A phenylalanine on a helix, next to a pair of aspartates, marks this site on creatinine amidohydrolase from Actinomycetes. The binder is a 118-residue nanobody, numbered sequentially like the target rather than by an antibody scheme. Nothing here is measured: every structure and outcome comes from a computational prediction.

Target sequence: MTGRNFGQLTALETSRLTPESILCLPIGSFEQHGPHLPLHTDAVIAEQFSARIVERYGDDFDLWQLPTLPYGLSLEHSWSAGTISLTTNTLSTLLRAVVAAYTRSVPARNLLIVNGHGGNRGILEAVLYELRRDCGVNACVLHPSSLSTAKIQTSLPEIHAGMRETSVMLALSPADVHIDRIPESFTEADLRRESIRDYILDRGVTWPWTSRDAEISSLGIMGSDPRGATSEIGEAIIESALNYCPPVLERLLKQEEFRST

Starting nanobody: EVQLQESGGGLVQAGGSLRLSCAASGSTISDRFLGWYRQAPGKQREVVAVILRNGYTSYVDSVKGRFTISRDNAKNTVYLQMNSLKPEDTAVYYCNVFVRRRGGLSEWGKGTLVTVSS

Each variant is made from, and compared with, the best design so far, called the reference.

The binder's Arg53, in CDR2, hydrogen-bonds to the backbone of target Asp59 and rests against Asp60. Does the arginine 53 to lysine variant lose affinity? No, predicted affinity is preserved, and the reference stays. Lysine touches both aspartates without the hydrogen bond, so either long, positive side chain may suit this acidic patch.

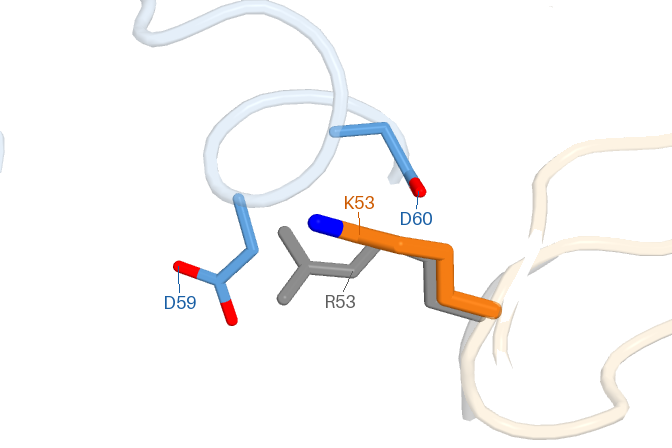
Arginine 53 to lysine beside target Asp59 and Asp60, with the old side chain gray, the new one orange and target residues blue. Here and below, any dashes link polar atoms that lie close in one sampled model; only those that persist from model to model count as bonds in the text.

Gly104, in the binder's CDR3, grazes target Leu253. Is glycine 104 to alanine an upgrade or a downgrade? Neither; it is a predicted sideways move and is not kept. The variant has no reliable pose, so the added methyl group's role cannot be read.

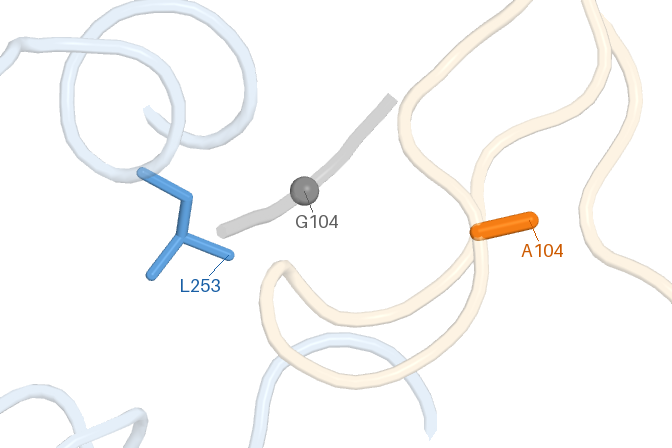
Glycine 104 to alanine near target Leu253, with the variant laid onto the earlier design's pose.

The binder's Phe98, also in CDR3, lies against target Phe61, Glu250 and Leu253. Is phenylalanine 98 to isoleucine better, worse or a tie? Worse, by prediction, so phenylalanine stays. No trustworthy pose emerges. Isoleucine is still hydrophobic, but branching next to the backbone may fit poorly here.

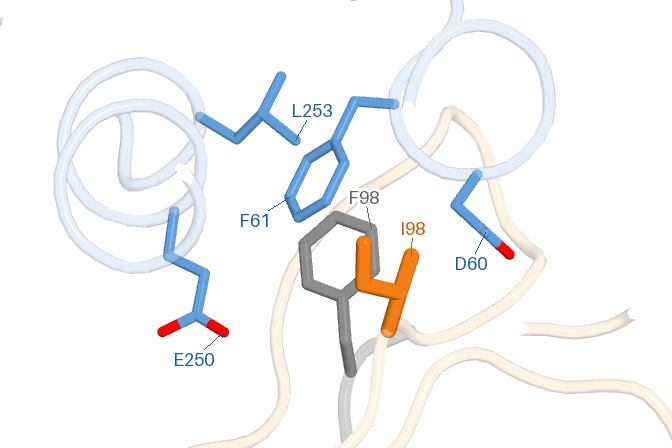
Phenylalanine 98 to isoleucine with target Asp60, Phe61, Glu250 and Leu253.

In the binder's CDR1, Phe33 sits against target Asp60, Phe61 and Pro246. Does phenylalanine 33 to histidine compromise binding? Yes, it is predicted to, and it is dropped. The pose is uncertain, but a polar ring may be a poor partner for the nonpolar phenylalanine and proline.

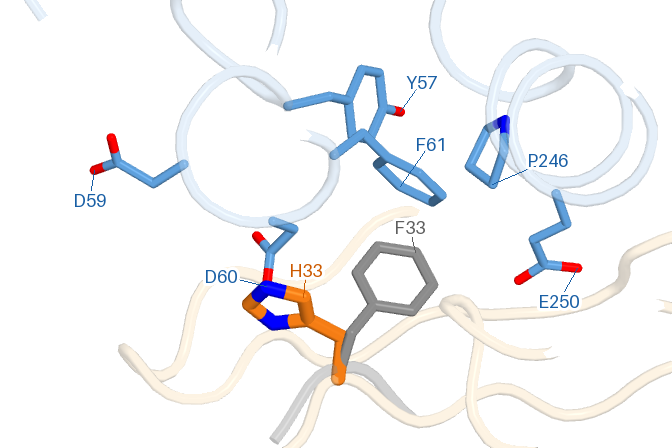
Phenylalanine 33 to histidine near target Asp60, Phe61 and Pro246, with the variant laid onto the earlier design's pose.

How does phenylalanine 33 to methionine, replacing that same ring against target Asp60, Phe61 and Pro246, affect the binder? It is predicted to outperform the reference and takes its place. Methionine keeps the Phe61 and Pro246 contacts, while the binder's Leu52 now reaches Asp60. A flexible nonpolar chain may settle onto this surface more easily than a rigid ring.

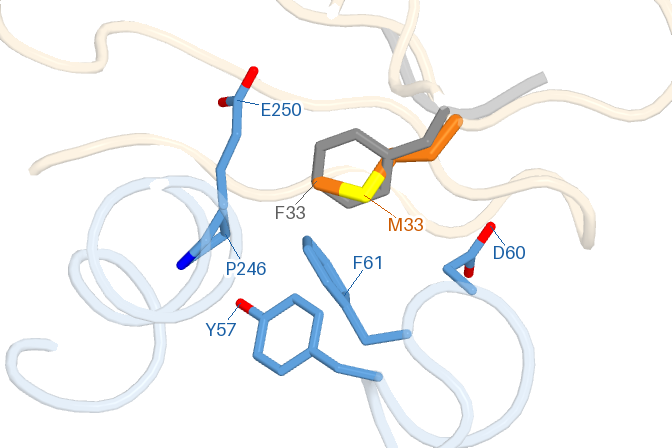
Phenylalanine 33 to methionine with target Asp60, Phe61 and Pro246.

In the reference, the binder's CDR2 residue Ser58 only brushes target Tyr57 and Asn243. True or false: serine 58 to asparagine would outperform the reference? True, in the prediction, and it is carried forward. Asparagine hydrogen-bonds to Tyr57 and leans on Asn243, although the binder's Arg100 loses contact with target Phe61. The longer amide probably spans a gap that serine leaves open.

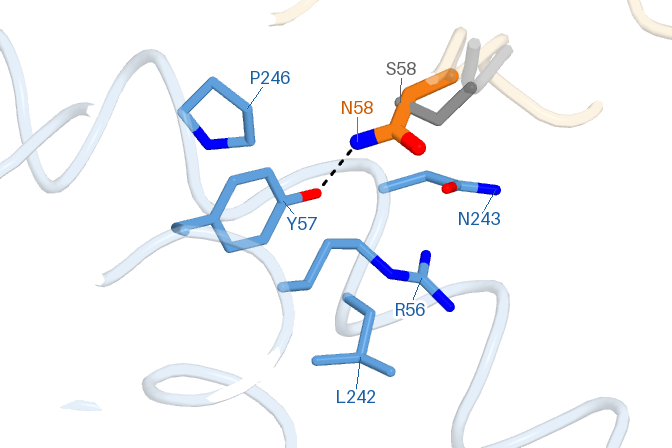
Serine 58 to asparagine with target Arg56, Tyr57 and Asn243.

One variant combines leucine 34 to alanine in CDR1 with phenylalanine 98 to leucine, leucine 105 to arginine and serine 106 to valine in CDR3. Beforehand, the binder's Leu34 and Leu105 have no steady contact, Phe98 meets target Phe61, Glu250 and Leu253, and Ser106 skims Glu250 and Lys254. Does this variant lose affinity? No, it gains predicted affinity, and all four substitutions enter the reference.

Leu98 now lies against target Asp60 and Phe61, Arg105 against Gln255 and Val106 against Glu250, while Ala34 makes no steady contact. The binder's Arg53 also picks up contact with target Asp59, and Arg100 hydrogen-bonds to the Asp60 backbone. CDR3 may be better seated, but this variant alone cannot assign credit to any one substitution.

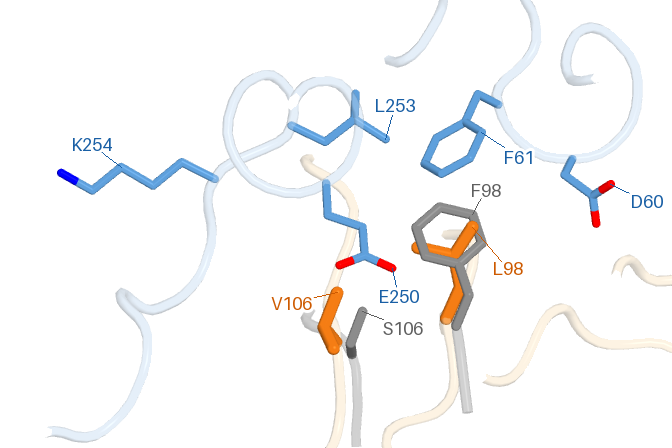
Phenylalanine 98 to leucine and serine 106 to valine with target Asp60, Phe61, Glu250, Leu253 and Lys254.

The binder's Arg102, in CDR3, touches target Glu20 and hydrogen-bonds to it through its own backbone. Is arginine 102 to tyrosine an upgrade or a downgrade? Neither, as modelled, so arginine remains. Tyrosine merely grazes target Arg259, and the binder's Arg53 loses its packing against Asp59. The lost Glu20 contacts apparently matter little.

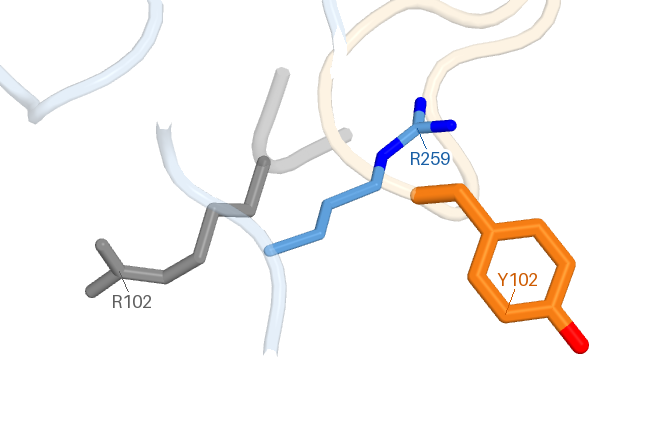
Arginine 102 to tyrosine near target Arg259, with the old binder laid onto the new pose.

The binder's Gly104 now lightly touches target Glu20, Leu253, Lys254 and Gln255. In this setting, is glycine 104 to alanine better, worse or a tie? Better, by prediction, and it joins the reference. Alanine nestles against Glu20 and Leu253. Since the same substitution tied earlier, the intervening changes may have positioned the loop so that a methyl group becomes useful.

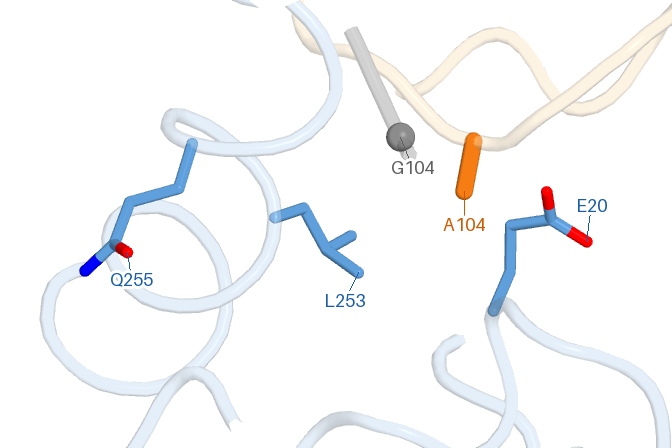
Glycine 104 to alanine with target Glu20, Leu253 and Gln255.

The binder's Arg53 currently hydrogen-bonds to the backbone of target Asp59, and both touches Asp60 and bonds to it through its own backbone. Does arginine 53 to lysine compromise binding here? No, it is predicted to match the reference, which is unchanged. Lysine retains both hydrogen bonds and touches both aspartates, again suggesting the two residues are interchangeable.

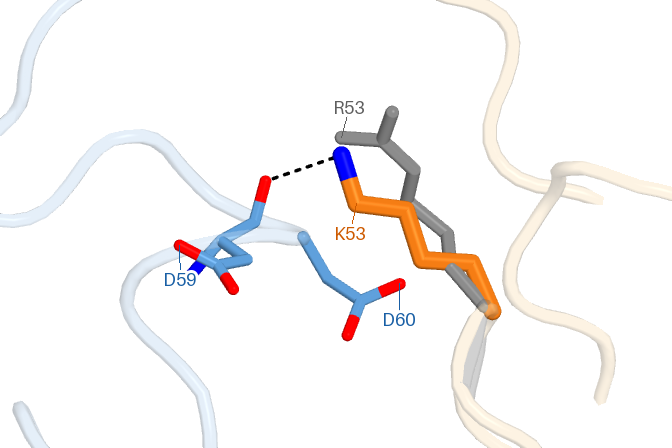
Arginine 53 to lysine with target Asp59 and Asp60.

The binder's Val106 rests on target Glu250. How does valine 106 to histidine affect the design? It is predicted to fall far below the reference and is discarded. Histidine hardly reaches Glu250, the binder's Arg100 loses its bond to the target Asp60 backbone, and Ala104 parts from target Glu20. The bulkier ring probably unsettles CDR3 as a whole.

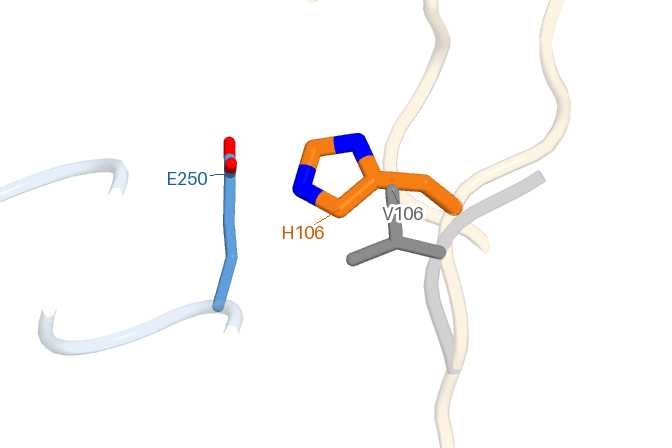
Valine 106 to histidine beside target Glu250.

Another variant joins arginine 53 to histidine, leucine 98 to arginine, arginine 100 to tyrosine and alanine 104 to asparagine. In the reference, the binder's Arg53 bonds to target Asp59 and Asp60, Leu98 touches Asp60 and Phe61, Arg100 bonds to the Asp60 backbone, and Ala104 meets Glu20 and Leu253. True or false: this variant would outperform the reference? False; it is predicted to do far worse, and none of it is kept.

His53 touches both target aspartates and bonds to Asp60, Arg98 keeps only Phe61, and Tyr100 has no steady partner. Asn104 stays on Leu253 and bonds to its backbone, but leaves Glu20. The binder's Leu52 and Val106 also lose target Asp60 and Glu250, respectively. A weakened hold around Asp60 is a plausible cause, though no single substitution can be blamed.

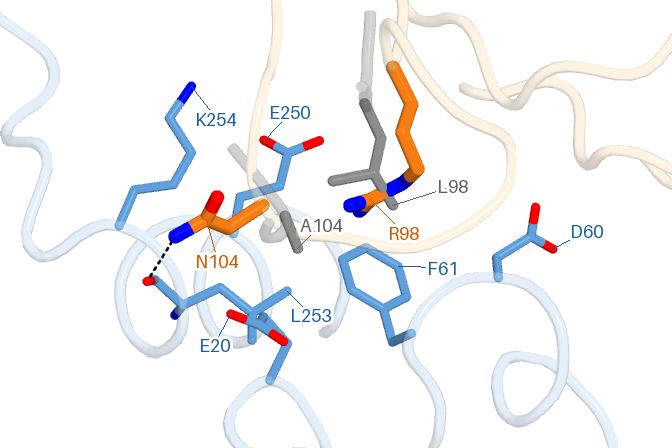
Alanine 104 to asparagine and leucine 98 to arginine with target Glu20, Asp60, Phe61 and Leu253.

Asp31, in the binder's CDR1, has no steady target contact. Does aspartate 31 to glycine lose affinity? No, computed affinity holds, and the reference stays. Glycine has no steady contact either, as fits a position outside the interface.

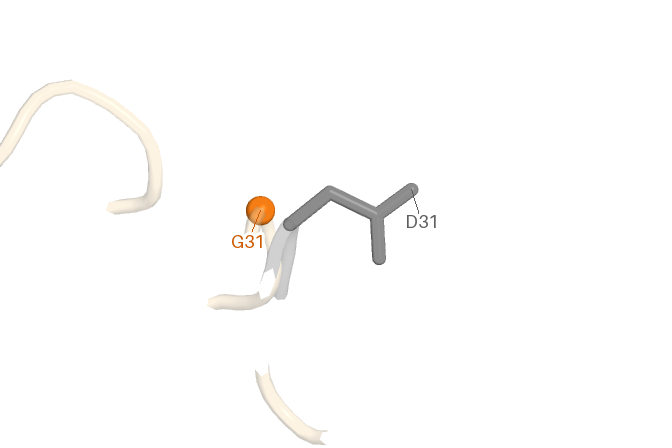
Aspartate 31 to glycine, with no target residue close enough to be drawn.

The binder's Leu98 sits against target Asp60 and Phe61. Is leucine 98 to phenylalanine an upgrade or a downgrade? A predicted downgrade, so leucine is retained. The ring keeps Phe61 but trades Asp60 for Leu253, and the binder's Met33 shifts from target Pro246 to Glu250. The larger side chain may crowd methionine off the proline. This isolates one of the four substitutions adopted together and supports leucine in the present setting.

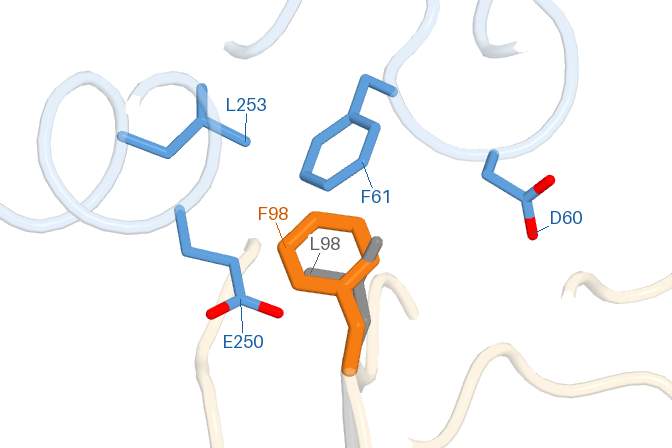
Leucine 98 to phenylalanine with target Asp60, Phe61, Glu250 and Leu253.

The best design carries Met33, Ala34, Asn58, Leu98, Ala104, Arg105 and Val106. It is predicted to bind far better than the starting nanobody, with a confidently modelled interface.

Final nanobody: EVQLQESGGGLVQAGGSLRLSCAASGSTISDRMAGWYRQAPGKQREVVAVILRNGYTNYVDSVKGRFTISRDNAKNTVYLQMNSLKPEDTAVYYCNVLVRRRGARVEWGKGTLVTVSS

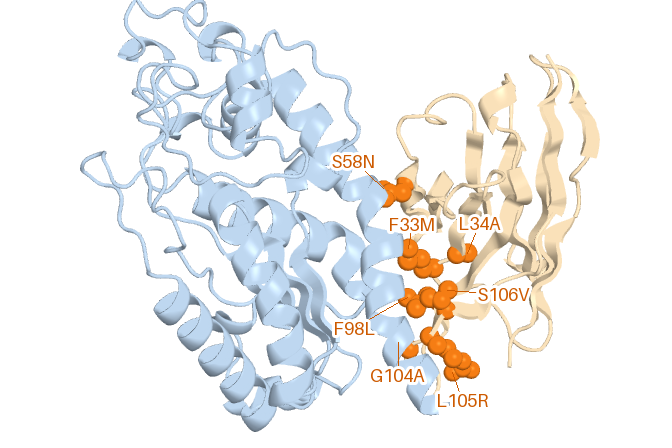
The final complex, with the target pale blue, the binder pale orange and side chains that differ from the start as orange spheres.

For this target, the predictions favor flexible nonpolar side chains around its Phe61: methionine at binder position 33, which also covers Pro246, and leucine at 98. They favor asparagine at 58, reaching target Arg56, Tyr57 and Asn243, and accept arginine or lysine at 53 beside Asp59 and Asp60. In CDR3, compact Ala104 and Val106 suit target Leu253 and Glu250, while Arg100 holds the Asp60 backbone.

Other binder contacts are never varied, so their importance is untested: Tyr37 and Asn96 bond to target Glu250, Val47, Val50 and Val60 cover the Tyr244 to Pro247 stretch, and Asp61 bonds to Thr149, Ala150 and Ser240. Binder positions 31 and 102 tolerate the substitutions tried. The predictions argue against histidine at 33 or 106, isoleucine at 98, and phenylalanine at 98 once the surrounding substitutions are in place.